# Covering a greasy strand on a KaiB-family protein

How does a small antibody domain grip a surface that is partly oily and partly charged? The site here centres on a target strand whose side chains are mostly hydrophobic, beside a loop that is also largely hydrophobic. Charged and polar side chains from nearby helices surround them. A binder has to shield the oily surface from water, and any polar group it buries needs a partner.

The target is a circadian clock KaiB family protein from Alphaproteobacteria, and the binder is a nanobody. The structures and the changes in binding described here are all a computational model's predictions; none has been observed in an experiment.

Target sequence: MDLVETPSSGAVLRLRLYVARSTPNSVRAEHNLSLILDGLDLGTTPPELEIIDVFSQPRRAITDGIIVTPTLICQAADKRLFLMGDLTDHAQVRRVLMDLMTA

Starting nanobody: QVQLQESGGGLVQAGGSLRLTCALSERSVTTLAMGWFRQPPGKEREFVASLVVSDGSTHYTDSVKGRFTISRDNAENTLYLQMNSLKTEDTAVYYCAAAVAIRGYKNVGDLYWGQGTQVTVSS

Here is the predicted structure of the unmutated complex.
């Protein structure tokens, strides 16, 4: 039985990483995000994560207002922000995600 | 209160030129990136061009390369799109977008959109 957890409004961390496939910065961003999330304690609800190629899904990139790649869109409750770049500073990114969840 | 306002649109003959301007209302913010998007009649909004402020790098969709130039005036926090050799296919509402830094961060911010300016290219 697949148990699908229904997110409450504002509690679920939603992450969308927009990439341009075949570019070095995007590859690094995907790798770094994986490592960042492995070290992040979100309690009972894992984040909703999507990796979106702007060339294969351009409508989604437009909806999120993606100006450059890679860009991580982070959303929790009514709060939304982005992080530009390859996410090399794991500690900064973790801090931003934790602040988004608790604020 | 960040607001973006586009101007410079209008009616132009194919082969002609237009220059779009996008003004950011707040001068005290740090802008990380800016870009232009367009929505052709009956079609979805699409990416046109972008500029990363820190290093000045630019990116263009293939259909406009060599014809359009994105640029920015740092002192006035104003983005431009110079559109040359216009084609009827360039007819669209053009939108400006900006990624604006959250205070205390260099790569974390929020996204803002303008209201759009109409460009109509007649044959």
């Amino acid at each position: 039985m697949d148990l699908v957890e229904t997110p409450s409004s504002g509690a679920v961390l939603r992450l969308r990483l927009y990439v341009a496939r075949s570019t070095p910065n995007s590859v690094r961003a995907e790798h770094n995000l994986s490592l960042i999330l492995d070290g992040l304690d979100l309690g009972t609800t894992p984040p909703e994560l999507e990796i979106i190629d702007v060339f294969s899904q351009p409508r989604r990139a437009i909806t999120d207002g993606i100006i450059v790649t890679p860009t991580l869109i982070c959303q929790a409750a009514d709060k939304r922000l982005f992080l530009m770049g390859d996410l090399t500073d794991h500690a900064q990114v973790r801090r931003v995600l934790m602040d988004l969840m608790t604020a | 209160q960040v607001q973006l306002q586009e101007s410079g649109g209008g009616l132009v003959q194919a082969g002609g030129s237009l220059r779009l301007t996008c003004a950011l209302s707040e001068r005290s913010v740090t802008t990380l990136a800016m870009g232009w998007f367009r929505q052709p009649p009956g079609k979805e909004r699409e990416f046109v061009a972008s500029l990363v402020v820190s290093d000045g790098s630019t990116h263009y969709t293939d259909s406009v390369k060599g014809r359009f130039t994105i640029s920015r005036d740092n002192a006035e926090n104003t983005l431009y799109l110079q559109m040359n050799s216009l084609k009827t296919e360039d007819t669209a509402v053009y939108y400006c977008a900006a990624a604006v830094a959250i205070r205390g961060y260099k790569n974390v911010g929020d996204l803002y959109w303008g209201q759009g300016t109409q460009v109509t290219v007649s044959s």

Binder residues are numbered sequentially along the chain, not by an antibody scheme. In the starting model, the binder's CDR3 runs along target strand residues L81 to M84, with backbone hydrogen bonds from N107 to M84 and from G109 to F82. Its CDR1 and CDR2 cover target residues I67, V68, F82 and M84, and its framework residues F37, E44 and R45 reach target helix residues R59 and I62. Each variant below is compared with the working design, meaning the best one so far.

## 1. A97->S

A97 sits at the start of the binder's CDR3, where its small methyl group only grazes target I67. The swap adds a hydroxyl. Does the A97->S variant retain less predicted affinity for the target than the working design?

Prediction: No, it is expected to hold more, so S97 is carried forward. S97 now rests against I67, while binder F37 loses its own contact with that residue. The closer fit at position 97 may outweigh that loss, though this is an inference.

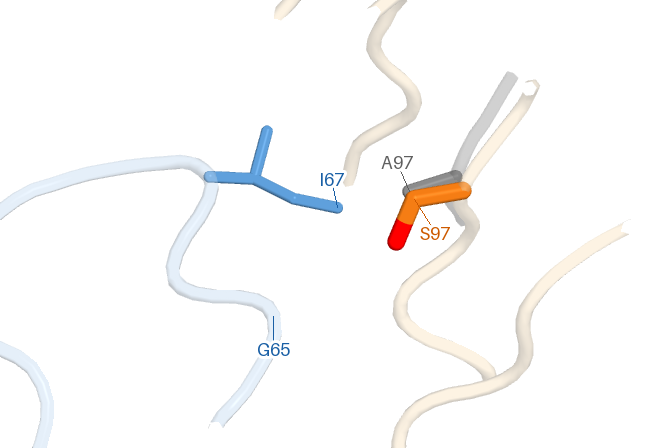
Close-up of A97->S, with the old side chain in gray, the new one in orange and target residues G65 and I67 in blue. These views use one predicted model apiece and draw its polar contacts as dashes; the text counts only contacts that most of the models share.

## 2. S50->F

S50, in the binder's CDR2, lightly touches target I67. The swap replaces a small polar side chain with a large aromatic one. Is predicted binding to the target preserved in the S50->F variant?

Prediction: No, it is much reduced, and the working design keeps S50. The model finds no placement of this variant that it trusts, so there are no new contacts to read. A likely reason is that the ring is too bulky for this spot.

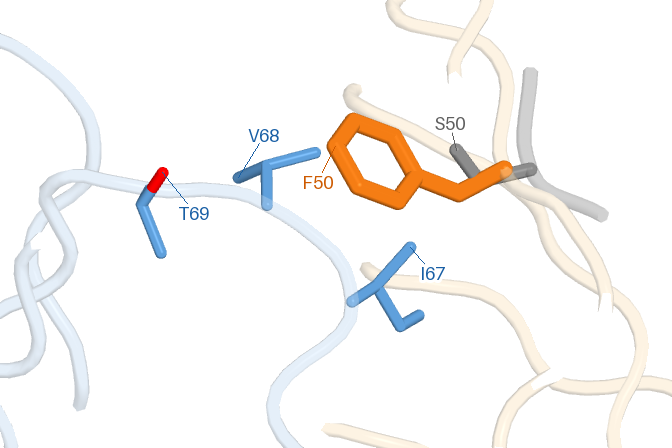
Close-up of S50->F, with target residues I67, V68 and T69.

## 3. G109->Q

G109, late in the binder's CDR3, has no side chain and pairs through its backbone with the backbone of target F82. The swap adds a long polar side chain. What is the predicted effect of G109->Q on complex formation with the target?

Prediction: Complex formation is strongly disfavoured, and G109 stays. The backbone pairing survives and Q109 also lies against F82, but binder L32 and A99 both lose their contact with F82, and Y105 loses Q92. Binder A33 gains V68. The added bulk probably displaces neighbours that were covering F82.

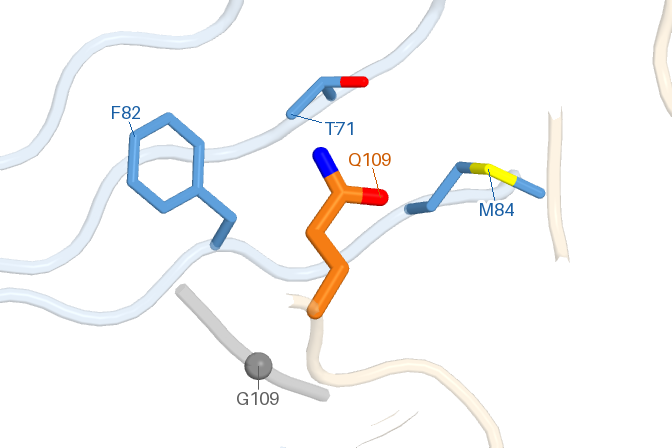
Close-up of G109->Q, with target residues T71, F82 and M84.

## 4. G109->L

The same glycine, still paired with target F82, is now swapped for a hydrophobic residue, which might seem better suited to an oily strand. Does the G109->L variant retain less predicted affinity than the working design?

Prediction: Yes, it is expected to retain less, and G109 stays. L109 keeps the backbone pairing and covers F82 and M84. In exchange, binder L32 and A99 again lose F82, and V108 loses V96. As with glutamine, size looks like the likelier problem, since a greasy side chain does not rescue the position.

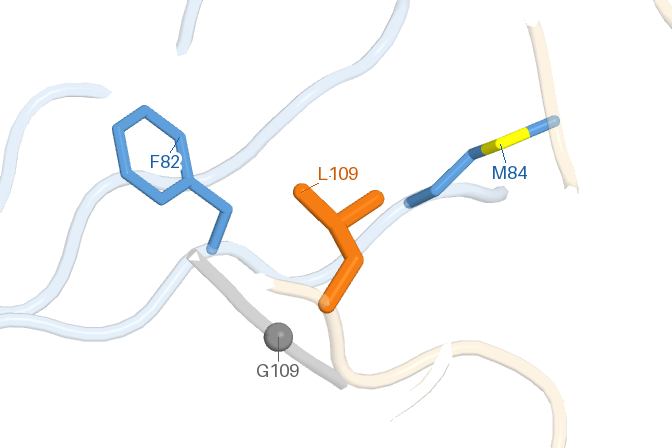
Close-up of G109->L, with target residues F82 and M84.

## 5. V108->L

V108, in the binder's CDR3, nestles against target L81, L83 and V96. The swap keeps the side chain hydrophobic and makes it slightly larger. Is predicted binding preserved in the V108->L variant?

Prediction: No, it is much reduced, and V108 is retained. L108 touches the same target residues as valine did, but binder Y105 loses its contact with V96. The extra bulk may push Y105 aside; the contacts alone hardly account for so large a drop.

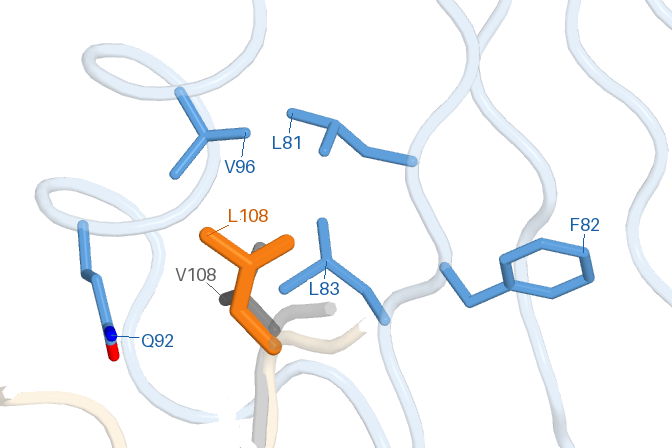
Close-up of V108->L, with target residues L81, F82, L83, Q92 and V96.

## 6. D110->Y

D110, near the end of the binder's CDR3, forms a salt bridge with target R80. The swap gives up that negative charge for a large aromatic ring. What is the predicted effect of D110->Y on complex formation?

Prediction: Complex formation is favoured, and Y110 joins S97 in the working design. Y110 lies against both R80 and L81. Binder N107 gains contact with M84, while L111 loses G65. Presumably the ring's broad surface, which can cover L81 as well as R80, is worth more here than the salt bridge.

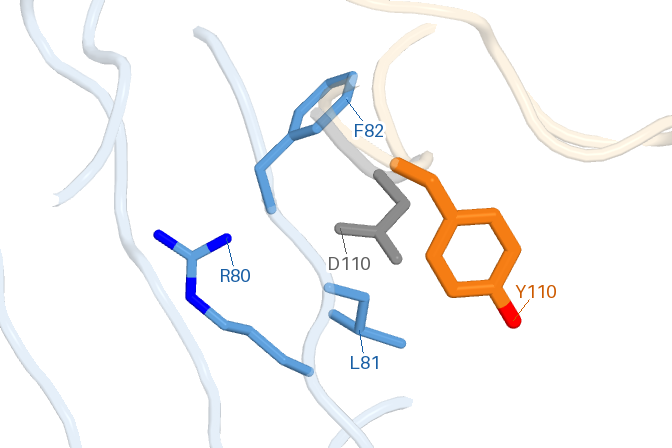
Close-up of D110->Y, with target residues R80, L81 and F82.

## 7. V52->I

V52, in the binder's CDR2, just reaches target V68. The swap lengthens a hydrophobic side chain by one carbon. Does the V52->I variant retain less predicted affinity than the working design?

Prediction: No, it is expected to retain about the same, and V52 is kept. I52 makes fuller contact with V68, yet this brings no clear gain. The two side chains are chemically so alike that a small effect is unsurprising.

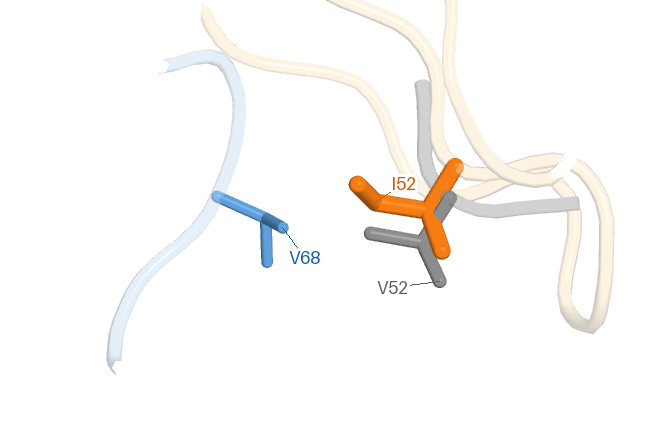
Close-up of V52->I, with target residue V68.

## 8. G109->L, now beside Y110

This swap returns in a changed setting, because the working design now has Y110 next door. G109 still pairs with the backbone of target F82. Is predicted binding preserved in this G109->L variant?

Prediction: No, it is much reduced, and G109 stays. This time the model gives no dependable placement, so no contacts can be compared. Leucine may be even harder to fit beside the large tyrosine, but that is only an inference.

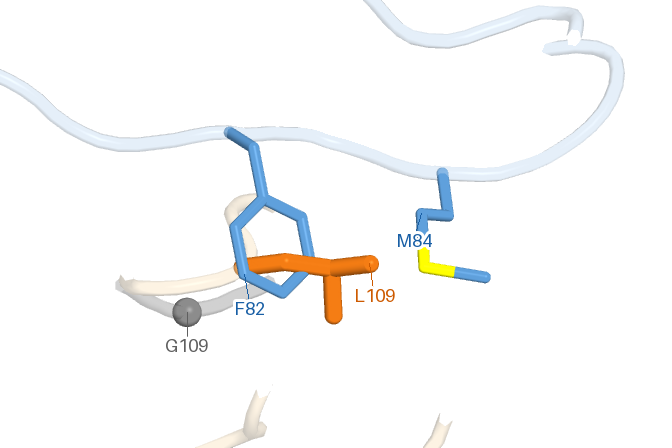
Close-up of G109->L laid onto the earlier design's pose, with target residues F82 and M84.

## 9. L111->F

L111, at the end of the binder's CDR3, lies against target F82. The swap trades a branched hydrophobic side chain for a flat aromatic one. What is the predicted effect of L111->F on complex formation?

Prediction: Complex formation is disfavoured, and L111 is kept. F111 still covers F82 and adds I73, so the contacts do not explain the loss. The larger ring may simply fit less well.

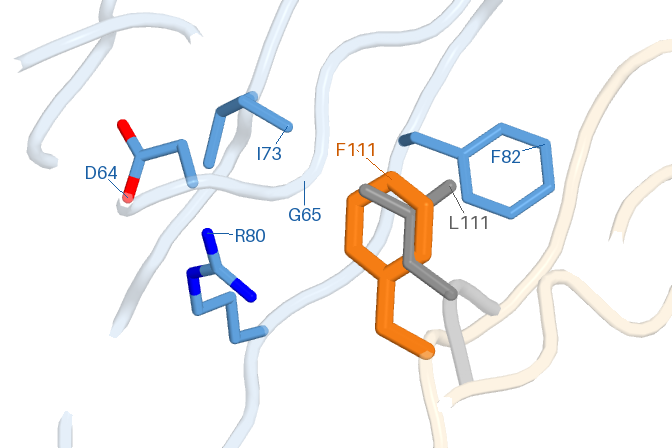
Close-up of L111->F, with target residues D64, G65, I73, R80 and F82.

## 10. S50->T

S50 still only brushes target I67. This swap keeps the hydroxyl and adds one methyl group. Does the S50->T variant retain less predicted affinity than the working design?

Prediction: No, it is expected to retain about the same, and S50 is kept. The side chain of T50 hydrogen-bonds to the backbone of I67 and lies against that residue, and binder L111 gains G65. Against this, A33 loses I67 and N107 loses its side-chain contact with M84. These gains and losses may roughly cancel.

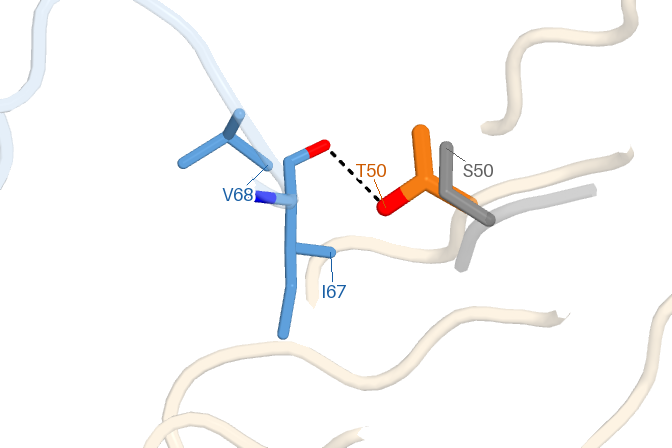
Close-up of S50->T, with target residues I67 and V68.

## 11. Y110->E

Y110 covers target R80 and L81. The swap brings back a negative charge, which could in principle attract the positive R80. Is predicted binding preserved in the Y110->E variant?

Prediction: No, it is much reduced, and Y110 stays. E110 touches L81 but not R80, and binder L32 loses F82. New contacts elsewhere, including a hydrogen bond from Y105 to D99, do not make up for it. Losing the ring's broad surface is the likely cost.

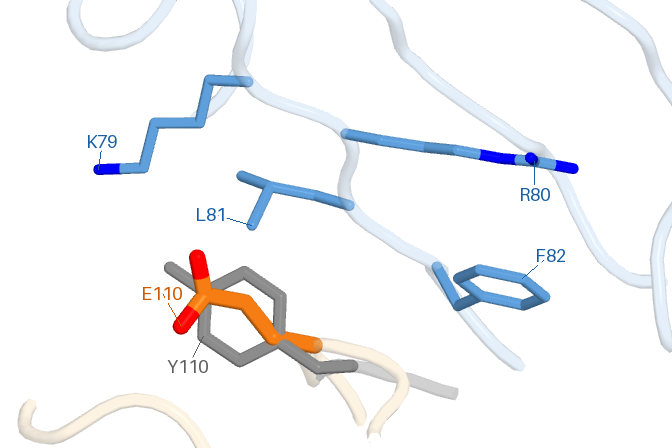
Close-up of Y110->E, with target residues K79, R80, L81 and F82.

## 12. A98->W

A98, early in the binder's CDR3, comes only just within reach of target I67. The swap introduces the largest natural side chain. What is the predicted effect of A98->W on complex formation?

Prediction: Complex formation is disfavoured, and A98 is kept. W98 holds no lasting contact with the target, although binder S50, Y105 and K106 gain contacts with I67, D99 and Q92 respectively. Such a large side chain that finds nothing to cover probably disturbs the loop.

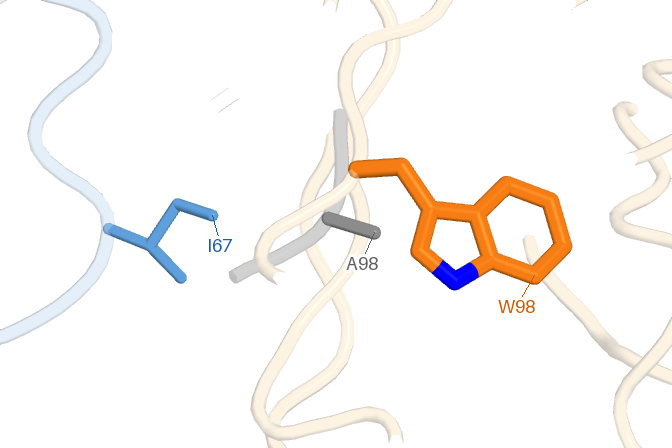
Close-up of A98->W, with target residue I67.

## 13. V100->N

V100, in the binder's CDR3, sits at the margin of contact with target F82. The swap replaces a hydrophobic side chain with a polar one of similar size. Does the V100->N variant retain less predicted affinity than the working design?

Prediction: Yes, it is expected to retain less, and V100 stays. N100 touches F82 as faintly as valine did, so the contacts do not explain the result. Valine's oily character may matter within the binder itself.

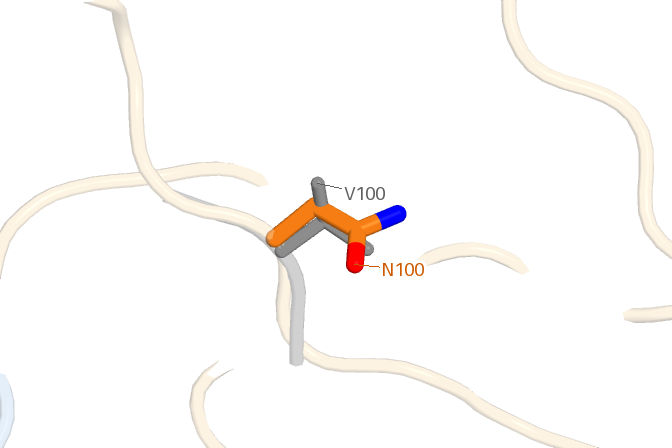
Close-up of V100->N, where no target residue is close enough to be drawn.

## 14. Y110->R

Y110 again covers target R80 and L81. This swap puts a positive charge near the positive R80. Is predicted binding preserved in the Y110->R variant?

Prediction: No, it is reduced, and Y110 stays. R110 keeps L81 but loses R80, while the backbone of binder K106 gains a hydrogen bond to Q92. Repulsion between like charges may contribute, along with the loss of the aromatic surface.

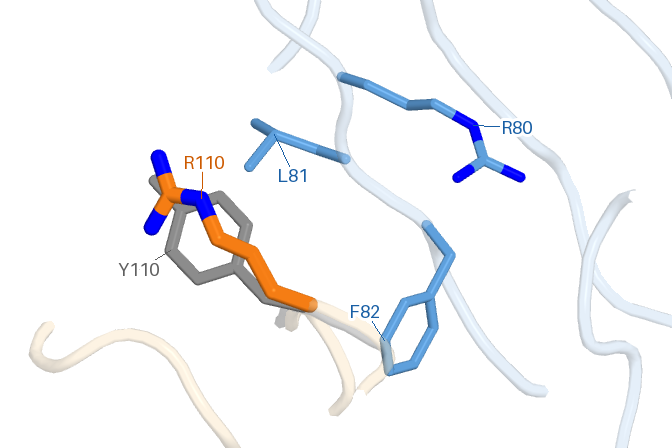
Close-up of Y110->R, with target residues R80, L81 and F82.

## 15. N107->G

N107, in the binder's CDR3, pairs with the backbone of target M84 and also lays its side chain against that residue. The swap removes the side chain. What is the predicted effect of N107->G on complex formation?

Prediction: Complex formation is disfavoured, and N107 is kept. G107 holds the backbone pairing but no longer covers M84. Binder Y105 and K106 gain hydrogen bonds to D99 and Q92, without compensating. The missing side-chain contact is a plausible cause, and glycine's flexibility may add to it.

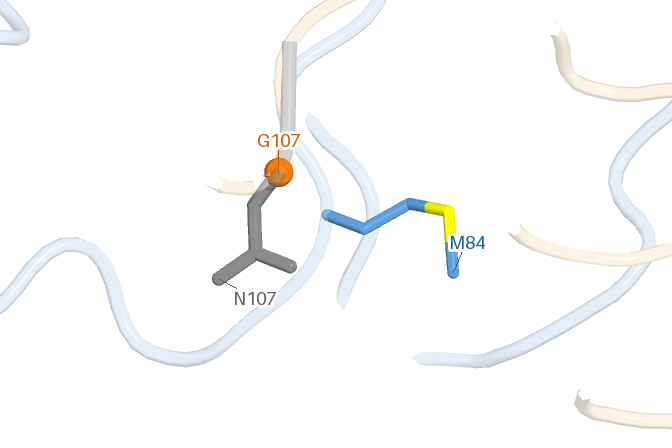
Close-up of N107->G, with target residue M84.

## 16. S50->E

S50 once more has only slight contact with target I67. This swap introduces a longer side chain with a negative charge. Does the S50->E variant retain less predicted affinity than the working design?

Prediction: Yes, it is expected to retain far less, and S50 stays. The model offers no reliable placement to inspect. A charge facing a hydrophobic loop, with no partner in evidence, is a likely reason.

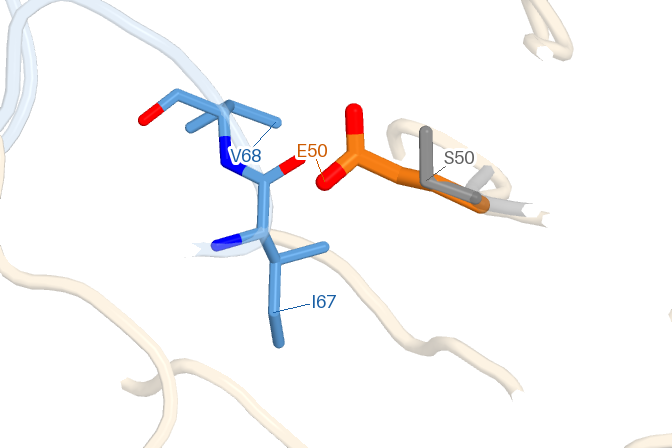
Close-up of S50->E laid onto the earlier design's pose, with target residues I67 and V68.

## 17. A99->I

A99, in the binder's CDR3, rests its small methyl group against target F82. The swap puts a larger, branched hydrophobic side chain in its place. Is predicted binding preserved in the A99->I variant?

Prediction: Preserved and greatly improved, so I99 is carried forward. I99 covers I67, F82 and M84 together. Binder S50 now hydrogen-bonds through its side chain to the backbone of I67, and A33 trades I67 for M84, while L32 loses F82. The likely gain is more oily surface buried between loop and strand.

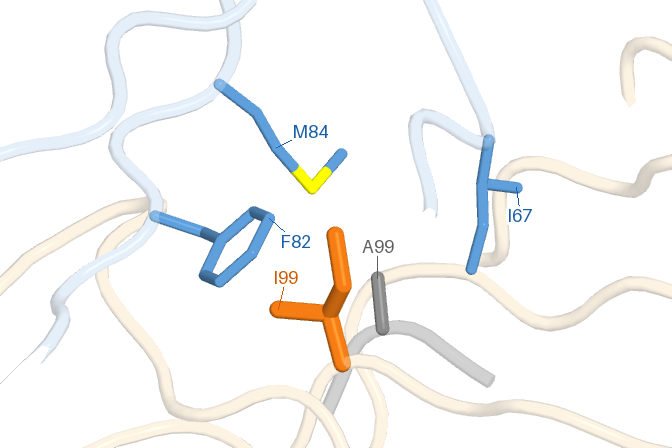
Close-up of A99->I, with target residues I67, F82 and M84.

## What does this target want from a binder?

The best design overall carries A97->S, D110->Y and A99->I, and is predicted to bind far better than the starting nanobody.

Final nanobody: QVQLQESGGGLVQAGGSLRLTCALSERSVTTLAMGWFRQPPGKEREFVASLVVSDGSTHYTDSVKGRFTISRDNAENTLYLQMNSLKTEDTAVYYCSAIVAIRGYKNVGYLYWGQGTQVTVSS

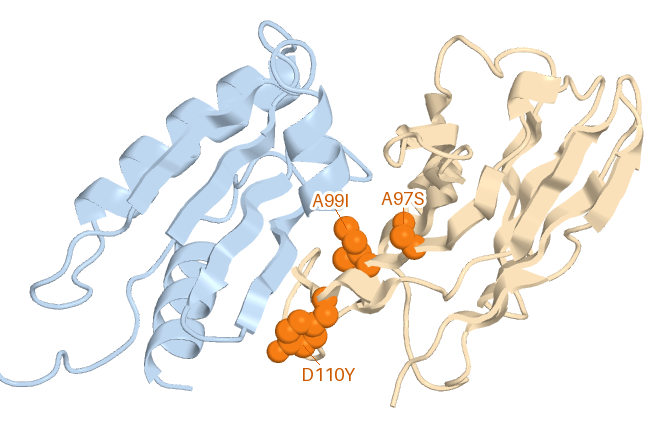
The whole final complex, with the target in pale blue, the binder in pale orange and the side chains that differ from the start as orange spheres.

The predictions favor a binder that lays its CDR3 along the target strand and fills the oily hollow between I67, F82 and M84. Position 99 carries much of this, and a branched hydrophobic side chain is strongly preferred to alanine there. Position 110 favors tyrosine over every charged residue tried, whether negative or positive.

Elsewhere, restraint pays. Position 109 should stay glycine, since both glutamine and leucine cost binding even when the backbone pairing with F82 survives. Position 50 wants a small hydroxyl side chain: serine and threonine score alike, while phenylalanine and glutamate do badly. Position 97 favors serine over alanine, and position 98 favors alanine over tryptophan.

Valine at 108, leucine at 111 and asparagine at 107 each beat the one alternative tried, as does valine at 100, where the contacts give no reason. Position 52 accepts valine or isoleucine equally.

At the rim, the final model shows E44 in a salt bridge with target R59, and Y105 against target Q92, R95 and V96 with a hydrogen bond to D99. Neither position was varied, so their importance is suggested by contacts alone. What to avoid, on these predictions, is bulk at 109, bulk or charge at 50, and the exchange of the aromatic ring at 110 for a charge.